The target is a putative phage head-tail adaptor of the SPP1 family from Hymenobacter, and the sequence shown may be only one domain of it.

Target sequence: MGRVAAGNLTERLSLLNPSAPVPDGRGGFLPGVATSPLVVRASVRQLSGLEVLRLGQVLGTSVVEFTIRYTDAVNTTTKLRWSGRSYGVRQVVHDPRREFTVLTAVDNGTVGG

Starting antibody Fv, each chain numbered sequentially: VH: QVQLVQSGAEVKKPGSSVKVSCKASGGSFSDFLISWVRQAPGQGLEWMGWIWIEFGYANYAQKFQGRVIITADESSNTAYMELNSLKSEDTAVYYCAKEEPLFDDETNRADSYILDIWGQGTMVTVSS VL: DIVLTQTPLSLPVSLGDQASISCRSSQSLLNSNGNNSLHWYLQKPGQSPKLLIYKASNRFSGVPDRFSGSGSGTDFTLKISRVEAEDLGVYFCSQSGPNGRFTFGAGTKLELK

Computed backbone of the complex, before any changes:
Amino acid sequence: MGRVAAGNLTERLSLLNPSAPVPDGRGGFLPGVATSPLVVRASVRQLSGLEVLRLGQVLGTSVVEFTIRYTDAVNTTTKLRWSGRSYGVRQVVHDPRREFTVLTAVDNGTVGG
Amino acid sequence: QVQLVQSGAEVKKPGSSVKVSCKASGGSFSDFLISWVRQAPGQGLEWMGWIWIEFGYANYAQKFQGRVIITADESSNTAYMELNSLKSEDTAVYYCAKEEPLFDDETNRADSYILDIWGQGTMVTVSS
Amino acid sequence: DIVLTQTPLSLPVSLGDQASISCRSSQSLLNSNGNNSLHWYLQKPGQSPKLLIYKASNRFSGVPDRFSGSGSGTDFTLKISRVEAEDLGVYFCSQSGPNGRFTFGAGTKLELK
Repeated sequence: MGRVAAGNLTERLSLLNPSAPVPDGRGGFLPGVATSPLVVRASVRQLSGLEVLRLGQVLGTSVVEFTIRYTDAVNTTTKLRWSGRSYGVRQVVHDPRREFTVLTAVDNGTVGG
Repeated sequence: QVQLVQSGAEVKKPGSSVKVSCKASGGSFSDFLISWVRQAPGQGLEWMGWIWIEFGYANYAQKFQGRVIITADESSNTAYMELNSLKSEDTAVYYCAKEEPLFDDETNRADSYILDIWGQGTMVTVSS
Repeated sequence: DIVLTQTPLSLPVSLGDQASISCRSSQSLLNSNGNNSLHWYLQKPGQSPKLLIYKASNRFSGVPDRFSGSGSGTDFTLKISRVEAEDLGVYFCSQSGPNGRFTFGAGTKLELK
């Protein structure tokens, strides 16, 4: 278990799950509504160049780990915003005790946007 | 230190449209929802919808669904509210306001929002 | 949608009076964590609204301690222990949940007799 305490969750992270179209009850669809913004406190760790290469990314790519309280509301299609930048989620890992979720995310990710 | 500065007052005829701008400036700011709220003369506050400027994603109050279009230009940190098919009842001051999340200390998730920074308001008068 | 009903709509007072304003919600605003998602704003003449109380009972920064909020679930009260001239204006209760959507009470005008 990594050393993460509640005081280390000091950053604000915005998460947007793309919505699926919603049936309108008549055989058609309305645009899906991501009806709730998911705004959480997170800790942020910039990955080193070696870590970036081990993830199969190009050196110079900004890759960030976001640690948040455990949630199953995120997945690899979730869009993230932090400090004015967009990130695509590459990996979601839950700690064994279900206290935290770690999101590995790539800056300027074209995933979903 | 974020400030919200809105476009100037407008006089419109029934059946036309209005587009009010709201520019966020001052300091660095995180991704937030910008709400639009209107107030008819002598009346209460009426929430119209919000937009995440940096996502460009909007959500609308049911009363205004189909008549209001809220958009953003991320490069200029500006939100816009367009209200179509204007009637005299749409005469009001239109505000933009920043939604600030309130976090639950156990889950570290936002479970409510407040409107902590408001624009100066834009008077829209609809008359023939 | 959640409906907020304020009473009274007009509250004439003399300076120095105690004032009490009620807000009733059509649905409980009590979250599972014990917090209430009910907030109070003051709009002074010619100004934009300003936040006074958040989460039913917490004074916002710079708000004098003569303002207090109480209540839980569906019934909430804002009290002013001694009304001053700068307290005159319209008071609104509001609610919002995790979806960032707002509703407001109709307002209570605090005015001199």

Everything said here about structure and binding comes from computer prediction; none of it was measured.

## Candidate 1: heavy N108D

According to the prediction, the N108D variant bound the target better than the starting antibody. Heavy N108, in CDR-H3, lay against target L9, R41 and R69 and hydrogen-bonded to R41. D108 kept that packing and the backbone pairing with R41, and added a salt bridge to R69. A negative charge probably suits this spot between two arginines. N108D was carried forward into the parent.

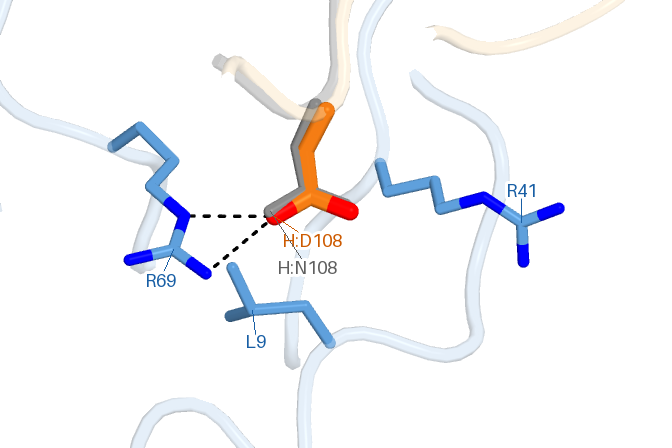
Heavy N108D with target L9, R41 and R69 in blue; the old side chain is gray and the new one orange. Here and below, any dashes link polar atoms that lie close in one sampled model; some don't hold up in repeat predictions, and the text doesn't count them.

## Candidate 2: heavy N59S/T107P

What happened to predicted binding with N59S/T107P was that it went down sharply. In the parent, the side chain of heavy N59 (CDR-H2) hydrogen-bonded to the backbone of target T35, while T107 (CDR-H3) only grazed R69. The model could not place this variant reliably, so there were no new contacts to read. Proline may have stiffened the H3 loop, but the two changes were not separated. The parent stayed as it was.

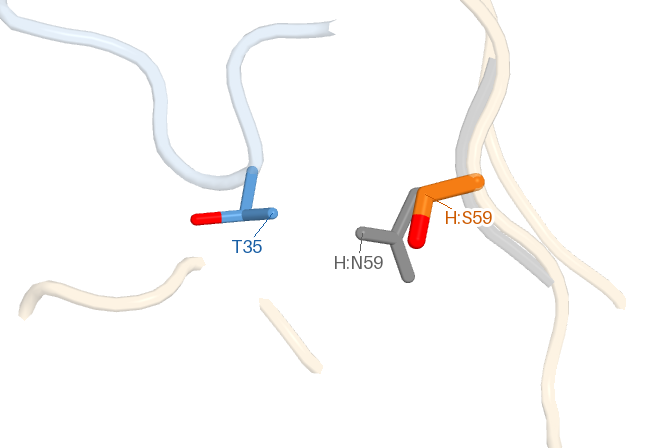
Heavy N59S near target T35, with the variant laid onto the earlier design's pose.

## Candidate 3: heavy F103N

One would expect the F103N variant to bind the target far more weakly than the parent. Heavy F103, in CDR-H3, rested on target V39, V40 and R41. With asparagine there, the prediction gave no trustworthy pose. The likely reason is that a small polar side chain is a poor substitute for a large aromatic one beside two valines. The change was dropped.

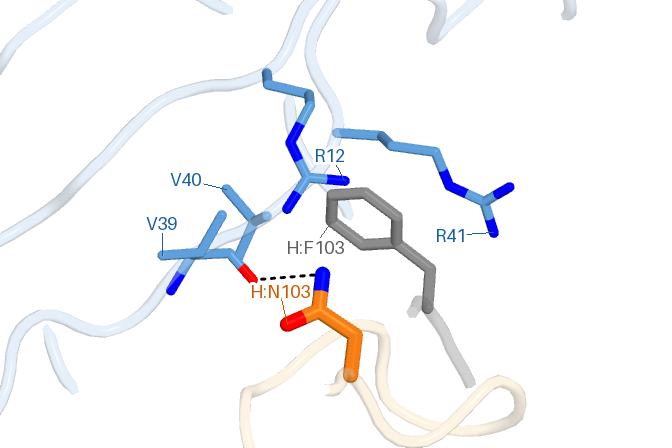
Heavy F103N with target R12, V39, V40 and R41.

## Candidate 4: heavy L33S/F103I/T107R

According to the prediction, the L33S/F103I/T107R variant bound the target far worse than the parent. Heavy L33 (CDR-H1) had sat against target P37; S33 held no lasting contact. I103 still touched V39 and R41 but lost V40, and nearby heavy A110 came away from V39. R107, like T107, only skimmed R69. Lost nonpolar contact may be the cause, though the three changes cannot be told apart. The parent was kept.

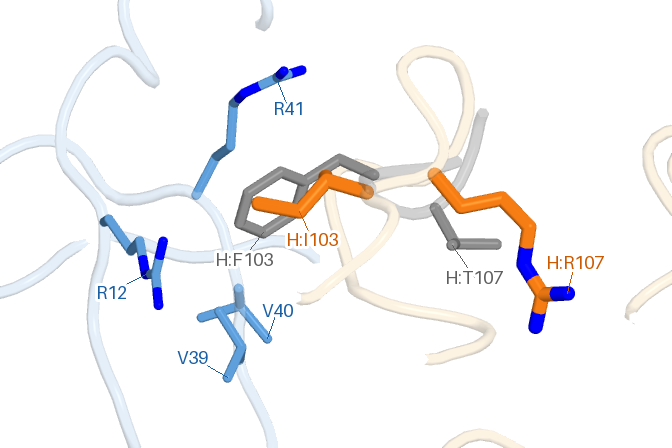
Heavy F103I and T107R with target R12, V39, V40 and R41.

## Candidate 5: heavy D108I/Y113R

What happened to predicted binding with D108I/Y113R was that it dropped a long way. In the parent, heavy D108 paired with target R41 and R69, and Y113, also in CDR-H3, made slight contact with P37 and V39. No dependable pose came back for the variant. Isoleucine cannot offer the arginines a negative charge, which may have mattered, but Y113R could share the blame. Neither change was carried forward.

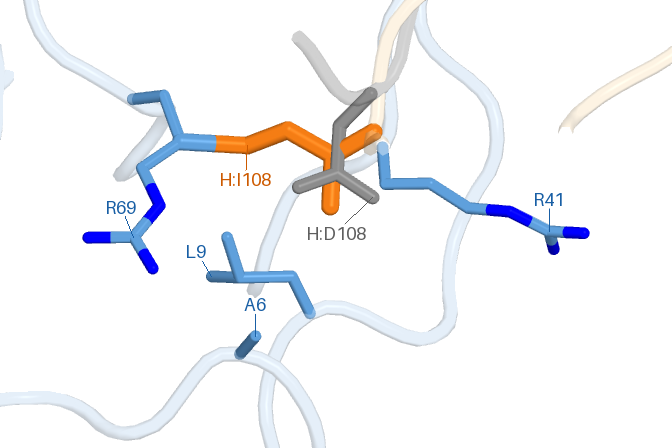
Heavy D108I with target A6, L9, R41 and R69.

## Candidate 6: heavy F29H/W52F

One would expect the F29H/W52F variant to bind the target more tightly than the parent. The contacts did not explain why. Heavy W52 (CDR-H2) had covered target S14, L16 and P37, whereas F52 covered only S14, and heavy L33 lost P37. In return, H29 (CDR-H1) brushed S83 and G84, and heavy Y57 gained K79. Which change helped is unknown. Both joined N108D in the parent.

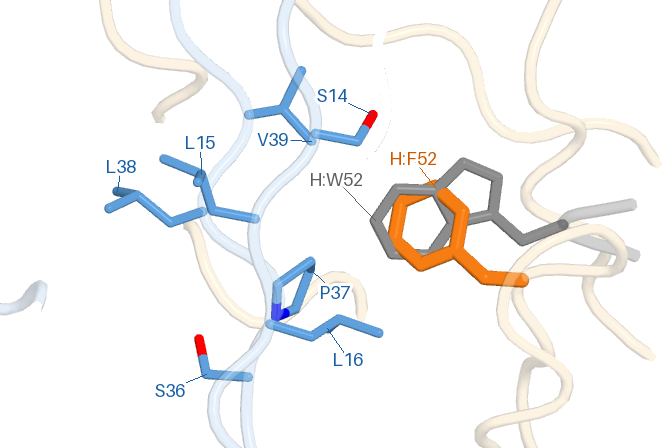
Heavy W52F with target S14, L15, L16, S36, P37, L38 and V39.

## Candidate 7: heavy Y57K

According to the prediction, the Y57K variant bound the target worse than the parent. Heavy Y57, in CDR-H2, spread over target L16, P18, G32, V33 and K79; K57 held only A34. Lysine has no aromatic ring to cover that patch, and its positive charge is an unlikely match for K79. The parent kept its tyrosine.

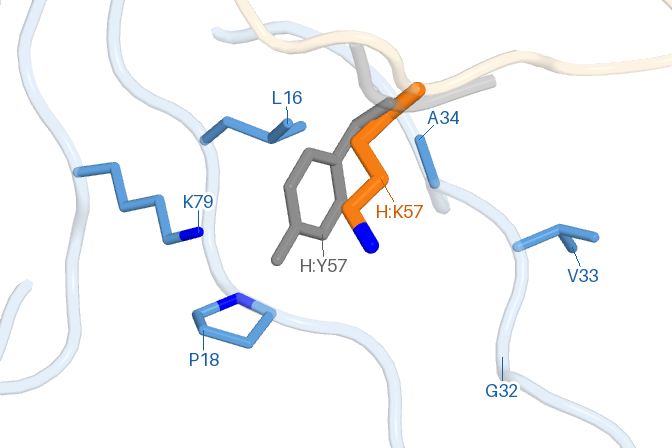
Heavy Y57K with target L16, P18, G32, V33, A34 and K79.

## Candidate 8: heavy F52L/Y57K/E100Y

What happened to predicted binding with F52L/Y57K/E100Y was that it fell steeply. K57 again held only target A34. L52 made no lasting contact, where F52 had touched S14, and heavy F55 also left S14. In CDR-H3, E100 had formed a salt bridge with R12; Y100 merely lay against it. Y57K alone had cost less, so the other changes probably added to the loss, in shares unknown. The parent was unchanged.

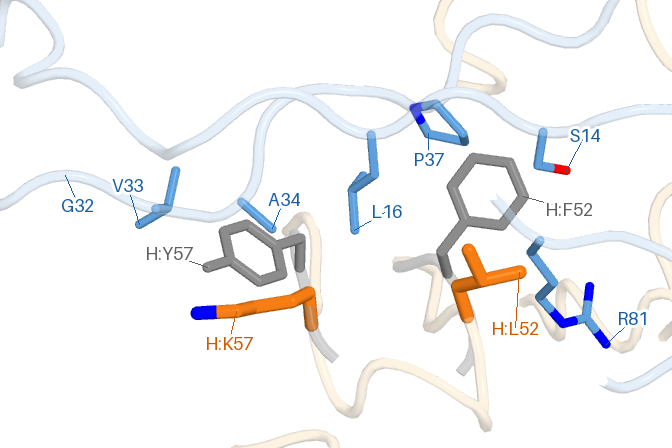
Heavy Y57K and F52L with target S14, L16, G32, V33, A34, P37 and R81.

## Candidate 9: heavy F55Y/T107Q/D108G

One would expect the F55Y/T107Q/D108G variant to bind the target far more weakly than the parent. Y55 (CDR-H2) gained side-chain hydrogen bonds to the backbone of target S14 and R81, though it lost K79. Q107 still just grazed R69. G108 kept only the backbone pairing with R41, giving up its salt bridges to R41 and R69. That lost charge is a plausible cause, but not an isolated one. The parent stood.

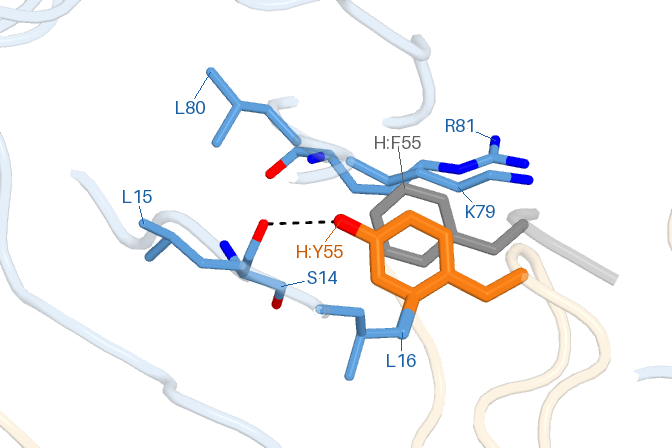
Heavy F55Y with target S14, L15, L16, K79, L80 and R81.

## Candidate 10: heavy F52Y

According to the prediction, the F52Y variant bound the target worse than the parent. Heavy F52 had lain on target S14; Y52 moved to P37 instead. Heavy E54 gained a salt bridge with R81, while heavy Y57 let go of V33. On balance these contacts did not account for the loss. The parent kept phenylalanine at 52.

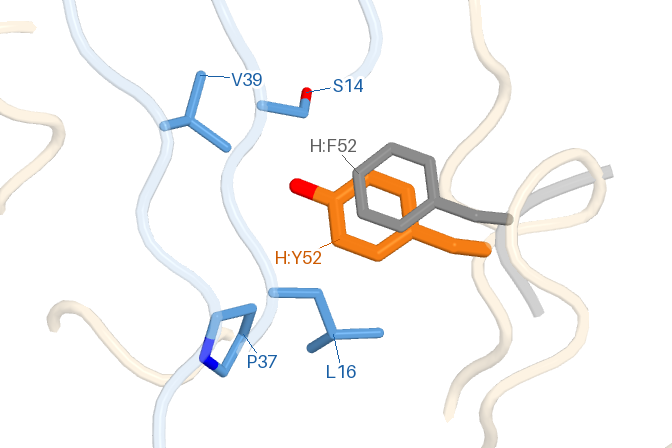
Heavy F52Y with target S14, L16, P37 and V39.

## Candidate 11: heavy F55L

What happened to predicted binding with F55L was that it stayed about level. Heavy F55 reached target S14, L16, K79, L80 and R81; L55 kept L16, K79 and R81, and heavy W50 picked up L16. Leucine is smaller but still nonpolar, which may be enough here. With no gain to show, the change was not adopted.

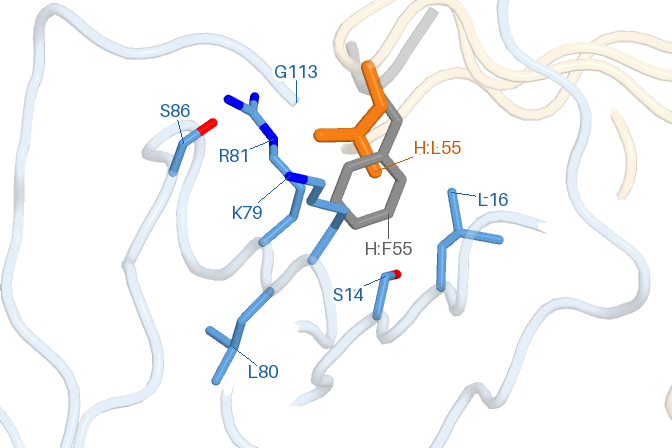
Heavy F55L with target S14, L16, K79, L80, R81, S86 and G113.

## Candidate 12: heavy G56R/P101F/D105E

One would expect the G56R/P101F/D105E variant to bind the target far more weakly than the parent. F101 covered target R12 and V39 just as P101 had. E105, however, lost the salt bridge D105 made with R41, and R56 lost G56's slight touch on G32. The whole pose shifted, with heavy Y57 trading P18 and K79 for T35, S36 and P37. Glutamate keeps the charge but is longer, so length may matter at 105; the grouping leaves that open. The parent remained.

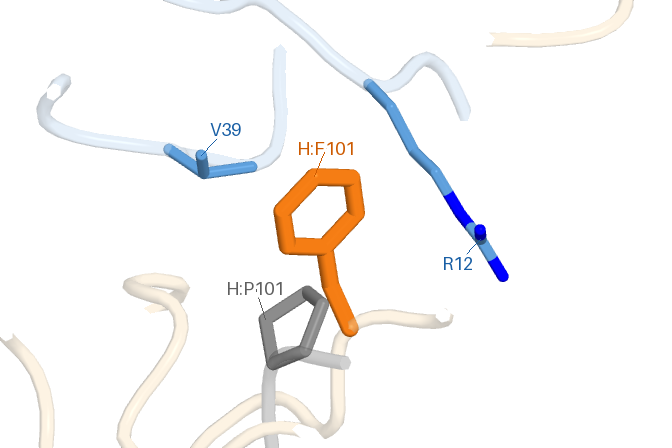
Heavy P101F with target R12 and V39.

## Candidate 13: heavy D108G

According to the prediction, the D108G variant bound the target worse than the parent. Tested alone this time, G108 kept the backbone pairing with target R41 but lost the packing on L9, R41 and R69 and both salt bridges. The pose shifted too, and heavy F55 and Y57 slid toward P37. The simplest reading is that the acidic side chain was doing useful work. D108 stayed in the parent.

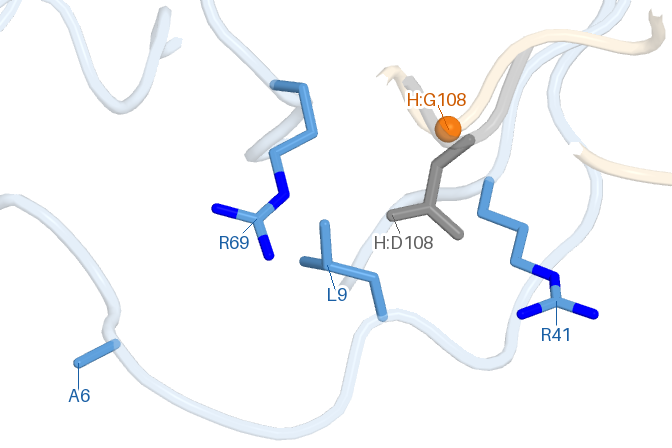
Heavy D108G with target A6, L9, R41 and R69.

## Candidate 14: heavy F103Q

What happened to predicted binding with F103Q was that it went down by a large margin. Heavy F103 now rested on target R12, V39, V40 and R41; Q103 held only R41, and heavy Y57 lost K79. As with asparagine, a polar side chain probably fits poorly against the valines. The parent kept F103.

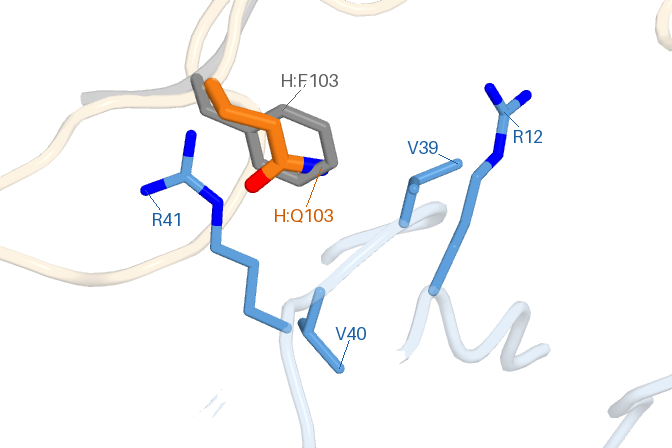
Heavy F103Q with target R12, V39, V40 and R41.

## Candidate 15: heavy F55N

One would expect the F55N variant to bind the target more weakly than the parent. Where F55 had broad contact, N55 made only faint contact with target L16 and R81. Leucine had held its ground here, so the trouble is probably asparagine's polarity rather than the missing ring. The change was set aside.

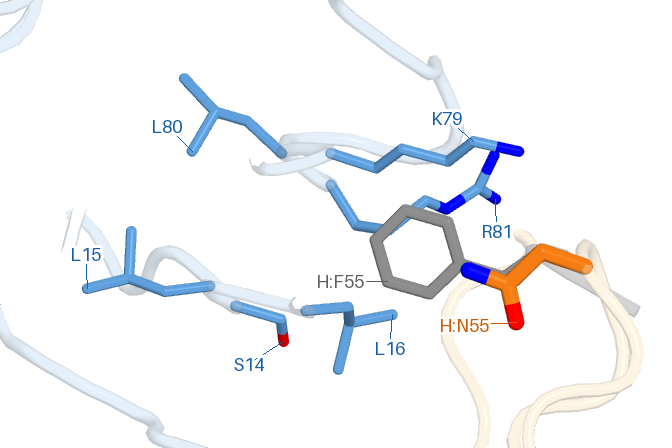
Heavy F55N with target S14, L15, L16, K79, L80 and R81.

## Candidate 16: heavy S30D/F52W/E106R

According to the prediction, the S30D/F52W/E106R variant bound the target better than the parent. D30 (CDR-H1) formed a new salt bridge with target R12, a natural match of charges. W52, the starting residue restored, covered S14, L15, L16, P37 and V39. Heavy L33 and Y113 gained P37, and the backbone of light P98 hydrogen-bonded to S36. R106 only grazed R69, as E106 had. The credit cannot be divided, and all three changes entered the parent.

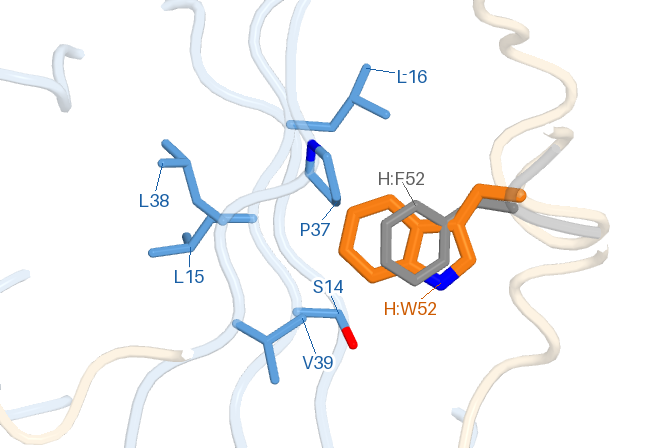
Heavy F52W with target S14, L15, L16, P37, L38 and V39.

## Candidate 17: heavy E100D/D105Q

What happened to predicted binding with E100D/D105Q was that it went down. Both salt bridges vanished: E100 with target R12, and D105 with R41. Aspartate is shorter than glutamate, and glutamine carries no charge, which would fit those losses. Heavy D31 also lost a hydrogen bond to S14, and Y60 lost L30, while R109 gained a hydrogen bond to T71. The parent was not changed.

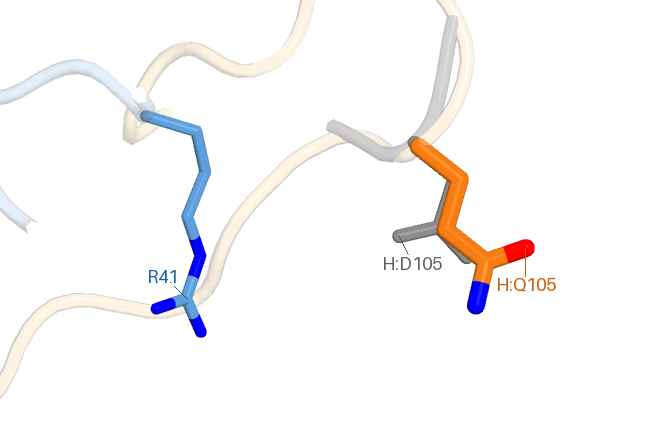
Heavy D105Q with target R41.

## Where the parent ended up

The best design was therefore candidate 16, predicted to bind far better than the starting antibody. It differed from the start by heavy F29H, S30D, E106R and N108D.

Final antibody Fv: VH: QVQLVQSGAEVKKPGSSVKVSCKASGGSHDDFLISWVRQAPGQGLEWMGWIWIEFGYANYAQKFQGRVIITADESSNTAYMELNSLKSEDTAVYYCAKEEPLFDDRTDRADSYILDIWGQGTMVTVSS VL: DIVLTQTPLSLPVSLGDQASISCRSSQSLLNSNGNNSLHWYLQKPGQSPKLLIYKASNRFSGVPDRFSGSGSGTDFTLKISRVEAEDLGVYFCSQSGPNGRFTFGAGTKLELK

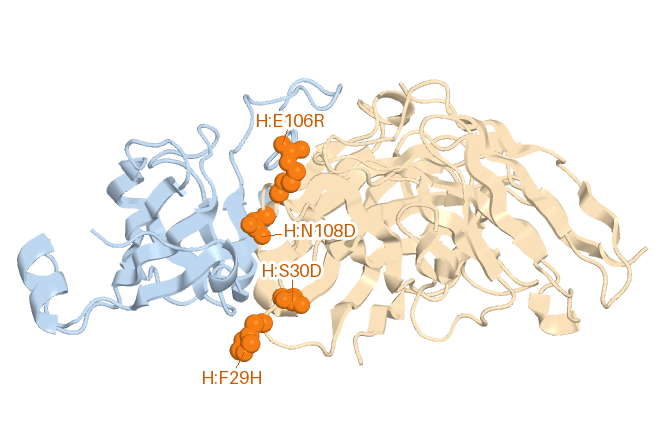
The whole final complex, target pale blue and binder pale orange, with the side chains that differ from the start as orange spheres.

## What this target wants from a binder

The predictions favor acids facing the target's arginines. Heavy 108 is the clearest case: aspartate beat asparagine and glycine, next to R41 and R69. Glutamate at 100 and aspartate at 105 look valuable against R12 and R41, but they were only changed in groups. The same doubt covers D30.

They also favor nonpolar bulk. Heavy 103 wants phenylalanine against V39 and V40; asparagine and glutamine each cost a great deal. Heavy 55 accepts phenylalanine or leucine, but not asparagine. Heavy 57 wants tyrosine rather than lysine. At 52, tryptophan and phenylalanine both appeared in improved designs, and tyrosine did worse than phenylalanine.

What to avoid, then, is small polar side chains at 103 and 55, lysine at 57, and loss of the acid at 108. The roles of H29, R106 and N59 remain unsettled, because each was changed only alongside something else.